# Designing a minibinder against an MD-2-related lipid-recognition protein

A glutamate supplies the only acidic side chain at this site, among tyrosines, prolines and aliphatic residues on strands and loops. The target is an MD-2-related lipid-recognition domain-containing protein from Pteromalinae. All structures and binding outcomes here are computed, not measured.

Target sequence: MKLITGYIIAAFLVAFSTQSTPVQNCKDAPAPKDVRFDGCSEPPCLLVRGTNATAEWDFSIPEDTNVLKPRVLATYLGETVLYPFPQENACDTLKNAKCPLKSGQDVTYQLSMPILEYYPRIPVSVEFAFLDDKDKLILCFAFSAKVVDQ

Starting binder: PSFMELIEGSIKNVEAMIANPDDSEFPKRMAIKLLKKMIRRAKNGKRDKDSERYIKKIKKALAILESGGDLREARRILESLKKDYEEVMNQ

In silico complex, binder last:
Amino acid sequence: MKLITGYIIAAFLVAFSTQSTPVQNCKDAPAPKDVRFDGCSEPPCLLVRGTNATAEWDFSIPEDTNVLKPRVLATYLGETVLYPFPQENACDTLKNAKCPLKSGQDVTYQLSMPILEYYPRIPVSVEFAFLDDKDKLILCFAFSAKVVDQ
Amino acid sequence: PSFMELIEGSIKNVEAMIANPDDSEFPKRMAIKLLKKMIRRAKNGKRDKDSERYIKKIKKALAILESGGDLREARRILESLKKDYEEVMNQ
Repeated sequence: MKLITGYIIAAFLVAFSTQSTPVQNCKDAPAPKDVRFDGCSEPPCLLVRGTNATAEWDFSIPEDTNVLKPRVLATYLGETVLYPFPQENACDTLKNAKCPLKSGQDVTYQLSMPILEYYPRIPVSVEFAFLDDKDKLILCFAFSAKVVDQ
Repeated sequence: PSFMELIEGSIKNVEAMIANPDDSEFPKRMAIKLLKKMIRRAKNGKRDKDSERYIKKIKKALAILESGGDLREARRILESLKKDYEEVMNQ
């Protein structure tokens, strides 16, 4: 009884911690190979105020680049604004690489973003993109999220 | 989105600005876009005394946000707008 229950709980926790998050592709842009938003197996992903949102995504570099510039767009009630993302070069938090990056190279990006207590509690569609130094898209995907309280 | 959803969404973003005015760039940008959308919707619809009253209040709240004015006054104006619209929709 306990062994079977413990096994089921352990398997469930492992699947939860490694679960892919379904995301939408951006038009005419390279898509990620996988996105893993912690605690999110199915959007809308919950962004809990007072906590850090953590995620990883795997993608391939389409052309040589010295930089990965984040561009984060948030859409609410049909209106889109640029989110002031604090990181200027996403190479700084790659799991397995550093800039410069080469065409065809596979990389994993690590996100840790604090969700501040003062954020508006609204549903948003988030578009996350990386641009090169010429503002060409290296990666783009979108997912729905909801800012909530603990 | 409905006109009521735009009003309520604007209020939520102004409330986020009030809660932390020193770090409010995102809710400010969002509130301004929502208020401008509401003005466009009201101007494109039936122009009567009710729509003119809505436009006046929305413009006043928008001006406060754009000038860095009294956020609590902006919220009060939007709450008043919400009441006005609810009364019309309940007729």

The 91-residue binder engages the target mainly through helices 1 and 2. Edits are always to the binder, and each variant is compared with the baseline, the best design so far.

## Variant 1

How do K12R and A16L change predicted affinity?

Result: They probably lower it sharply. In helix 1, Lys12 touches target Ile122 and Ala16 touches target Pro120. The variant has no reliable pose, so crowding by leucine is only a guess.

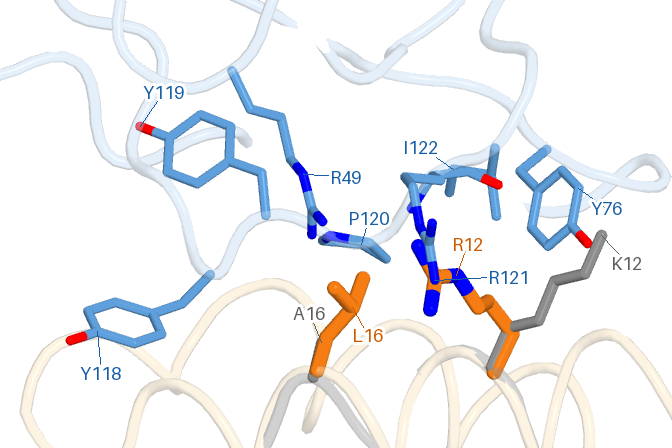
K12R and A16L overlaid on the earlier pose near target Pro120 and Ile122, with old side chains gray, new ones orange and target residues blue. These views use one predicted model apiece and draw its polar contacts as dashes; the discussion ignores those that don't recur across predictions.

## Variant 2

Do S10T and A16S weaken the modelled interaction?

Result: No, it tightens. Ser16 keeps alanine's contact with target Pro120, and its small polar side chain adds a hydrogen bond to the target's Tyr118 backbone. Position 10 stays off the interface. Both edits enter the baseline, though neither is isolated.

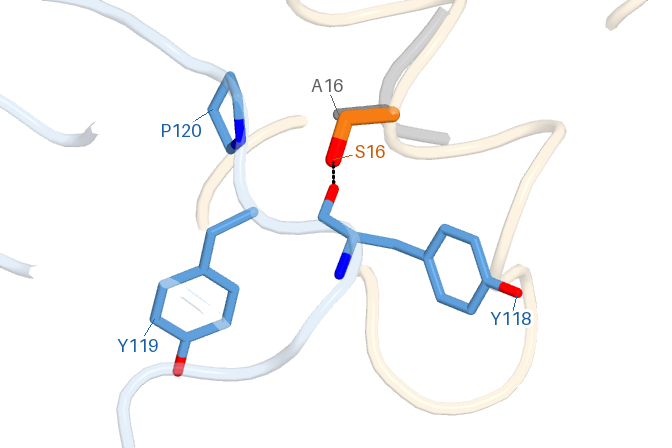
A16S beside target Tyr118, Tyr119 and Pro120.

## Variant 3

Can the P21K, K33I, K37N variant out-bind the baseline?

Result: No, it is predicted to fall far short. In helix 2, Ile33 trades target Val81 for Tyr76, while neutral Asn37 gives up the salt bridge to target Glu79 and meets Tyr76 and Leu77. Loop position 21 makes no steady contact. The binder docks differently, perhaps for want of the lysines.

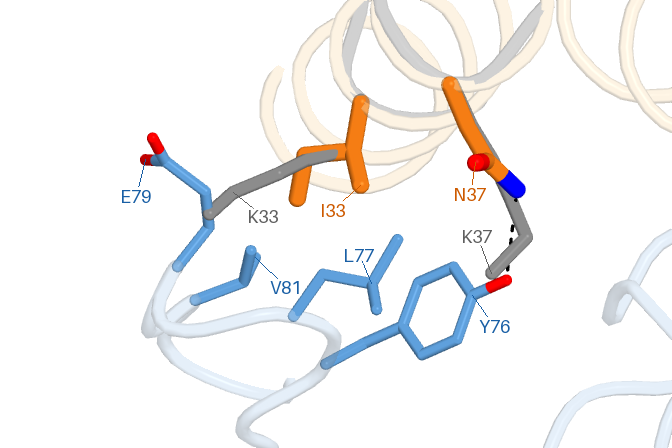
K33I and K37N near target Tyr76, Leu77, Glu79 and Val81, with the old binder overlaid.

## Variant 4

Are S16L, D22Y and R29A likely to strengthen binding?

Result: No, they probably weaken it greatly. Leu16 lies against target Tyr118 and Pro120 but cannot make serine's hydrogen bond. Ala29 in helix 2 still touches target Val81 but loses arginine's bond to the Leu82 backbone. Either loss could matter; loop position 22 remains uninvolved.

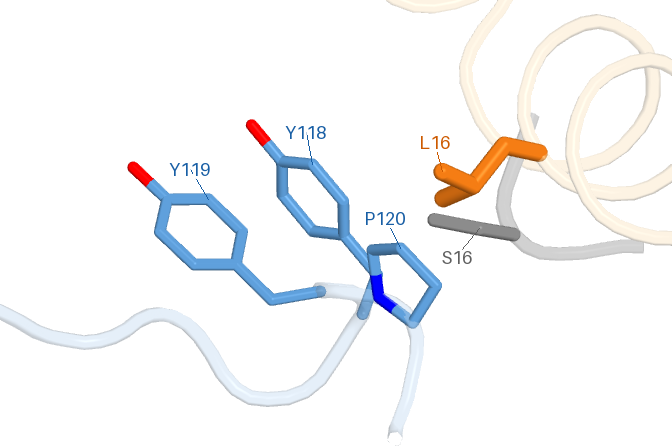
S16L beside target Tyr118 and Pro120.

## Variant 5

Would the G9W, D22Y, R29F variant bind less well than the baseline?

Result: Yes, far less well in the prediction, with no dependable pose. Gly9 in helix 1 grazes target Tyr76 and Leu77, so tryptophan may not fit. Phenylalanine also lacks the hydrogen-bonding group of Arg29.

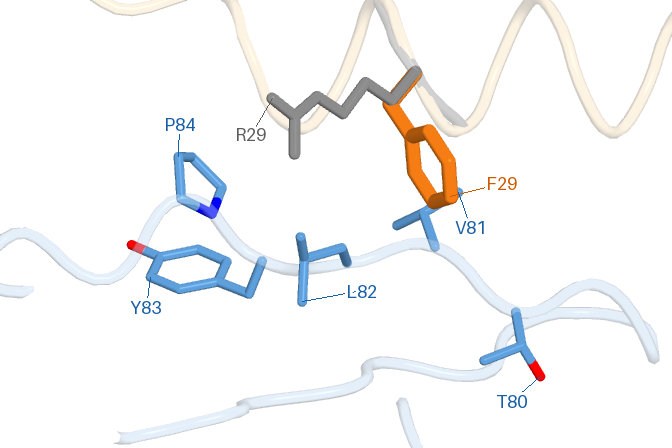
R29F overlaid on the earlier pose near target Val81 and Leu82.

## Variant 6

Is predicted binding worse or better with G9V, K12I and P27F?

Result: Much worse. Val9 reaches target Tyr76, Leu77 and Ile122, Ile12 moves from Ile122 to Pro120, and Phe27 in helix 2 meets Tyr118 through Pro120. Binder Asn13 and Ser16, however, lose Pro120. The added bulk may displace existing packing.

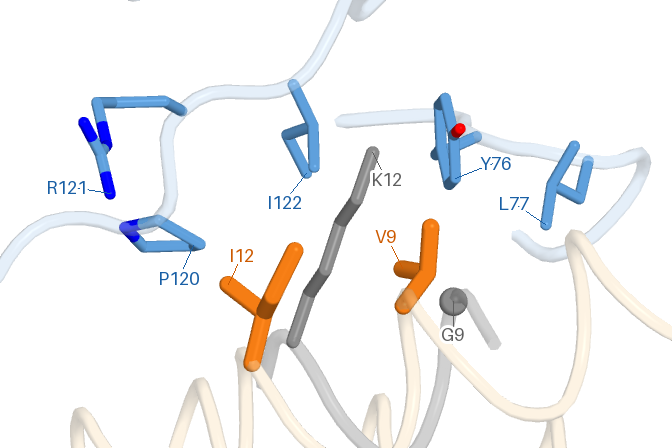
K12I and G9V near target Tyr76, Leu77, Pro120 and Ile122.

## Variant 7

How do A19E and M30V change predicted affinity?

Result: They probably lower it. Position 19, ending helix 1, still touches target Tyr118, and position 30 in helix 2 still touches Tyr76 and Val81. Nearby binder Phe26 loses target Pro120 and Ile122, so the shorter valine may subtly reseat the helix.

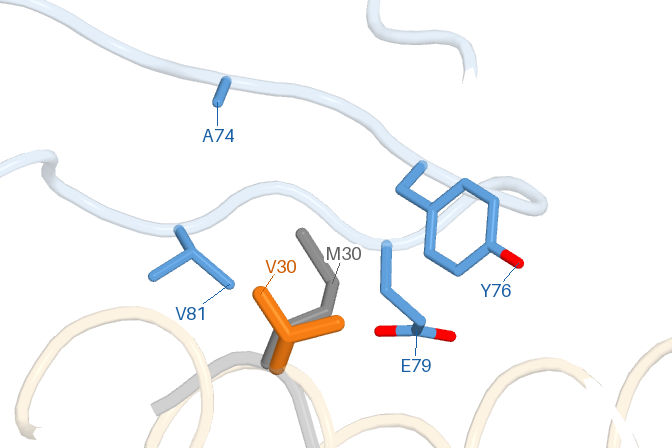
M30V beside target Tyr76 and Val81.

## Variant 8

Do K12W, D23W and K37Q weaken the modelled interaction?

Result: Yes, they weaken it. Trp12 swaps target Ile122 for Arg121, and Trp23 in the loop swaps Leu116 for Tyr83 and Tyr119. Gln37 hydrogen-bonds to target Glu79 and the Leu77 backbone, but lacks the charge for a salt bridge, a plausible cost.

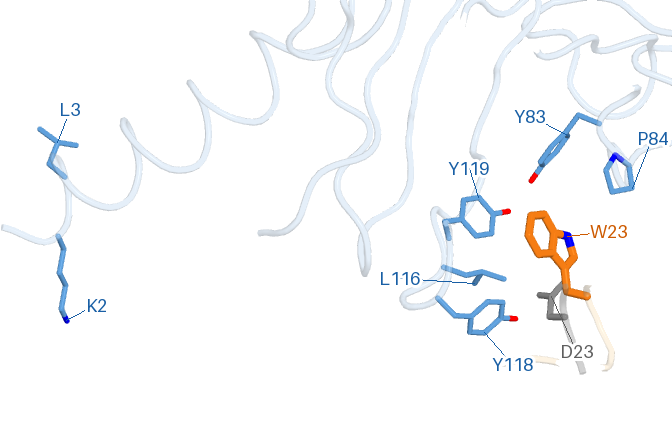
D23W near target Tyr83, Leu116 and Tyr119.

## Variant 9

Can the E5A, F26Y, K33N variant out-bind the baseline?

Result: No, it is expected to fall far short. Phe26 nestles among target Ala74, Val81, Tyr83, Pro120 and Ile122, a largely nonpolar patch that may not suit a hydroxyl. Lys33 rests on target Glu79 and Val81, and Glu5 in helix 1 brushes Leu77. The pose changes, and none of the replacements holds a steady contact.

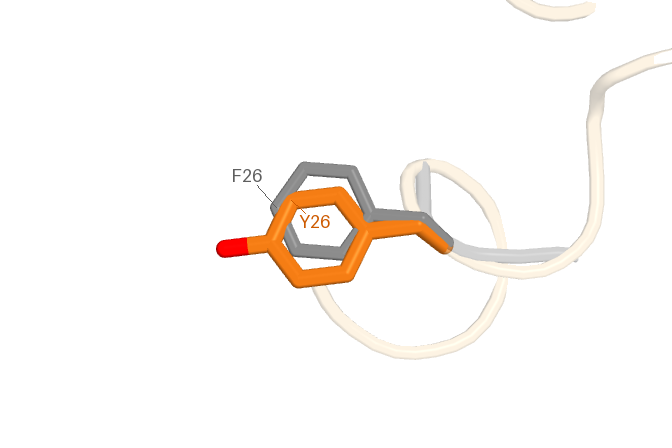
F26Y with the old binder overlaid and no target residue near enough to draw.

## Variant 10

Are E5L, D22I and E25D likely to strengthen binding?

Result: No, they probably weaken it greatly. The pose shifts, with Leu5 leaving target Leu77 to skim Arg71, Leu82, Leu131 and Asp135. The shorter Asp25 in helix 2 loses target Pro84, and Ile22 makes no steady contact. The contacts do not reveal what drives the shift.

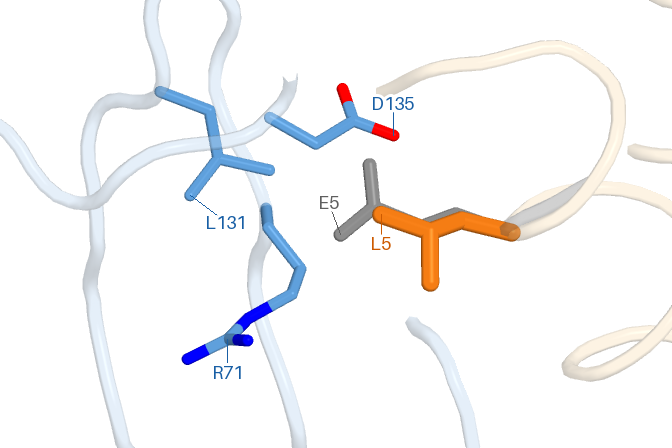
E5L near target Arg71, Leu131 and Asp135, with the old binder overlaid.

## Variant 11

Would the K12R, D22T variant bind less well than the baseline?

Result: No, it is predicted to bind about as well. Arginine, long and positive like lysine, preserves contact with target Ile122, and Thr22 stays off the interface. This casts suspicion on A16L in variant 1. The baseline stays.

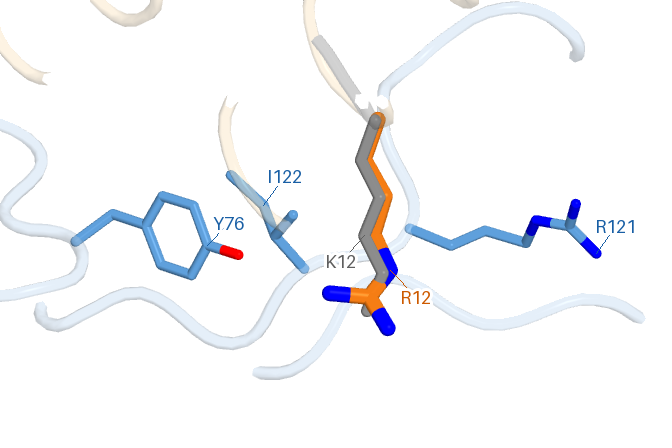
K12R beside target Arg121 and Ile122.

## Variant 12

Is predicted binding worse or better with N13L, N20G and A42L?

Result: Better. In helix 1, Leu13 keeps asparagine's contact with target Pro120 and adds Tyr76, plausibly because a nonpolar side chain suits both rings. Loop residue Gly20 nearly releases target Tyr118, which binder Pro21 now touches. Position 42 in helix 2 stays off the interface. All three edits join the baseline and share the credit.

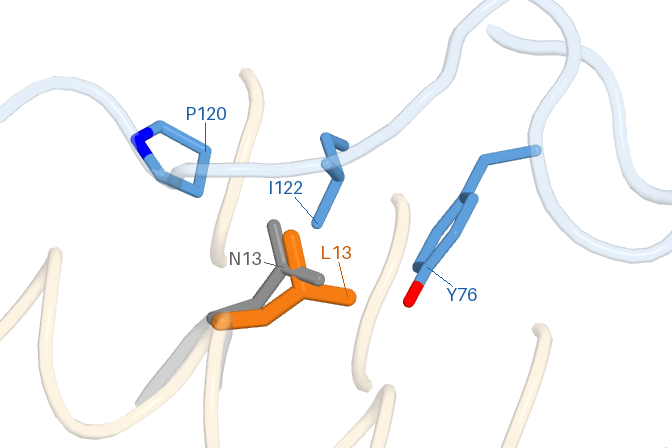
N13L among target Tyr76, Pro120 and Ile122.

## Variant 13

How do P1W, G9A and K37N change predicted affinity?

Result: They probably lower it. At the N-terminus, Trp1 keeps contact with target Leu77, bonds to its backbone and reaches Gly78, while Ala9 settles against Tyr76. Asn37 trades the salt bridge with target Glu79 for a hydrogen bond, which may outweigh those gains.

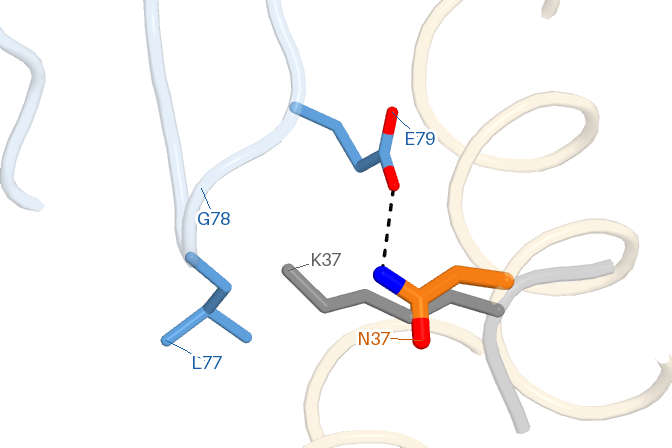
K37N near target Leu77 and Glu79.

## Variant 14

Do L13D, E25I and L34E weaken the modelled interaction?

Result: Yes, severely, and no trustworthy pose emerges. Leu13 covers target Tyr76 and Pro120, while Leu34 in helix 2 covers Tyr76, Leu77 and Glu79. Burying acids there is probably costly. Glu25 only brushes target Pro84.

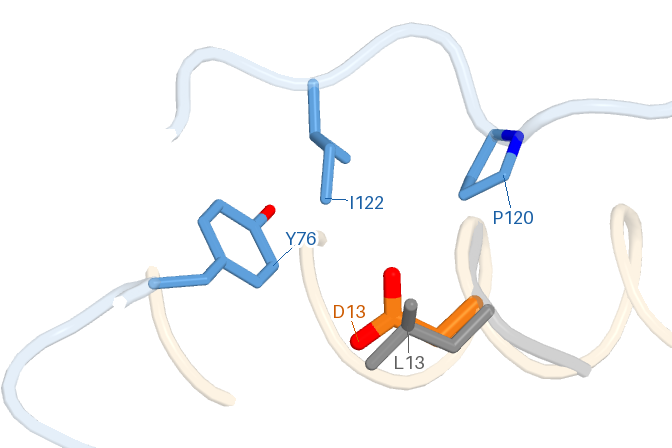
L13D overlaid on the earlier pose near target Tyr76 and Pro120.

## Variant 15

Can the L6Q, L34E variant out-bind the baseline?

Result: No, it is predicted to fall far short. Polar Gln6 in helix 1 all but loses leucine's contact with target Leu77. Glu34 keeps Leu77 but loses Tyr76 and Glu79, whose like charge may repel it.

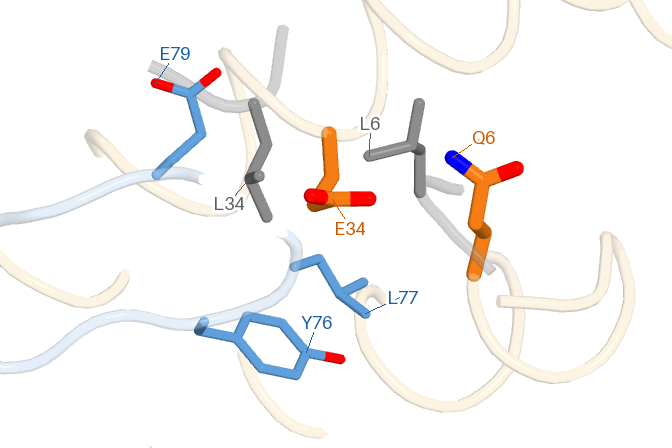
L34E and L6Q near target Tyr76, Leu77 and Glu79.

## Variant 16

Are S16A and K43E likely to strengthen binding?

Result: No, they are probably neutral. Ala16 keeps target Pro120 but drops the bond to the Tyr118 backbone, and position 43 in helix 2 stays off the interface. Small size may matter more at position 16 than the hydrogen bond. The baseline stays.

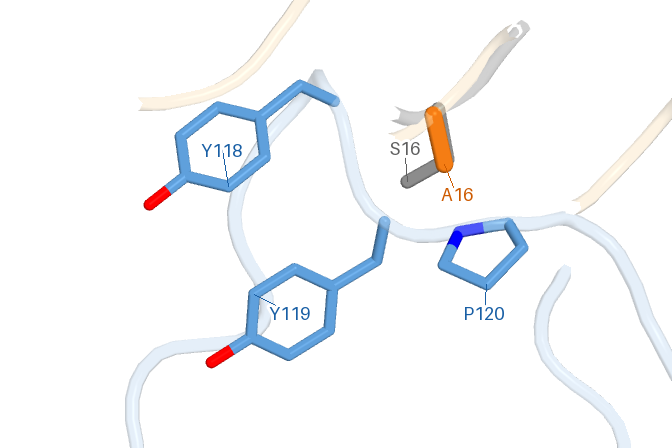
S16A beside target Tyr118 and Pro120.

## Variant 17

Would the L13P, R40Q variant bind less well than the baseline?

Result: Yes, far less well in the prediction. Pro13 keeps target Tyr76 but trades Pro120 for Ile122. Proline may distort helix 1, as binder Pro1 and Leu6 both lose target Leu77. In helix 2, Gln40 forfeits arginine's salt bridge to target Glu79.

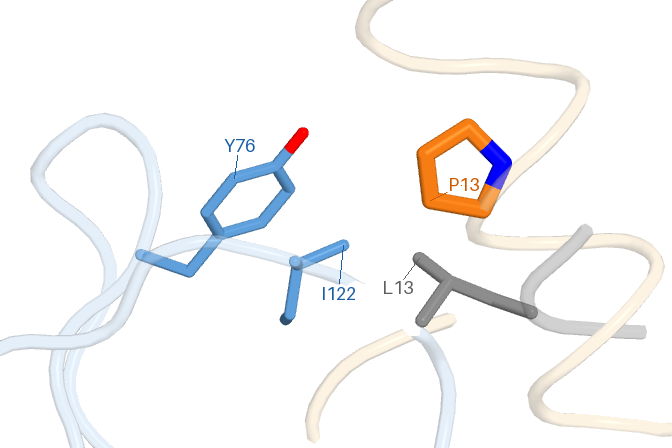
L13P near target Tyr76 and Ile122, with the old binder overlaid.

## The final design

Variant 12 is the best overall, carrying S10T, N13L, A16S, N20G and A42L. It has a confidently modelled interface and is predicted to bind better than the starting design.

Final binder: PSFMELIEGTIKLVESMIAGPDDSEFPKRMAIKLLKKMIRRLKNGKRDKDSERYIKKIKKALAILESGGDLREARRILESLKKDYEEVMNQ

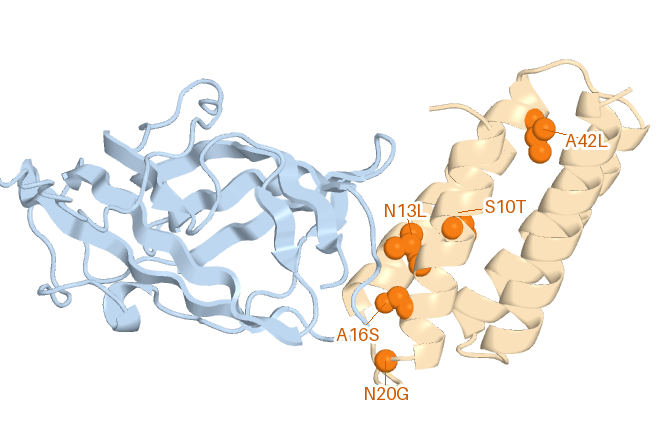
The final complex, with the target pale blue, the binder pale orange and side chains changed from the start as orange spheres.

## What this target wants

Every variant combines edits, so these preferences are inferences. The predictions favor a nonpolar center: binder Leu6 and Leu34 on target Leu77, Leu13 between Tyr76 and Pro120, Met30 on Tyr76 and Val81, and Phe26 against Ala74, Val81 and Tyr83.

Around it they favor long, positive side chains: binder Lys37 and Arg40 paired with target Glu79, Lys33 and Arg29 along the strand bearing Val81, and lysine or arginine at position 12 on Ile122. Small residues suit the binder's close approaches, with glycine at position 9 and serine or alanine at 16.

They disfavor bulk at positions 9 and 16, acids at 13 and 34, proline at 13, and neutral replacements for Lys37. Extra contacts are not enough if they come at the expense of the existing packing and charge pairing.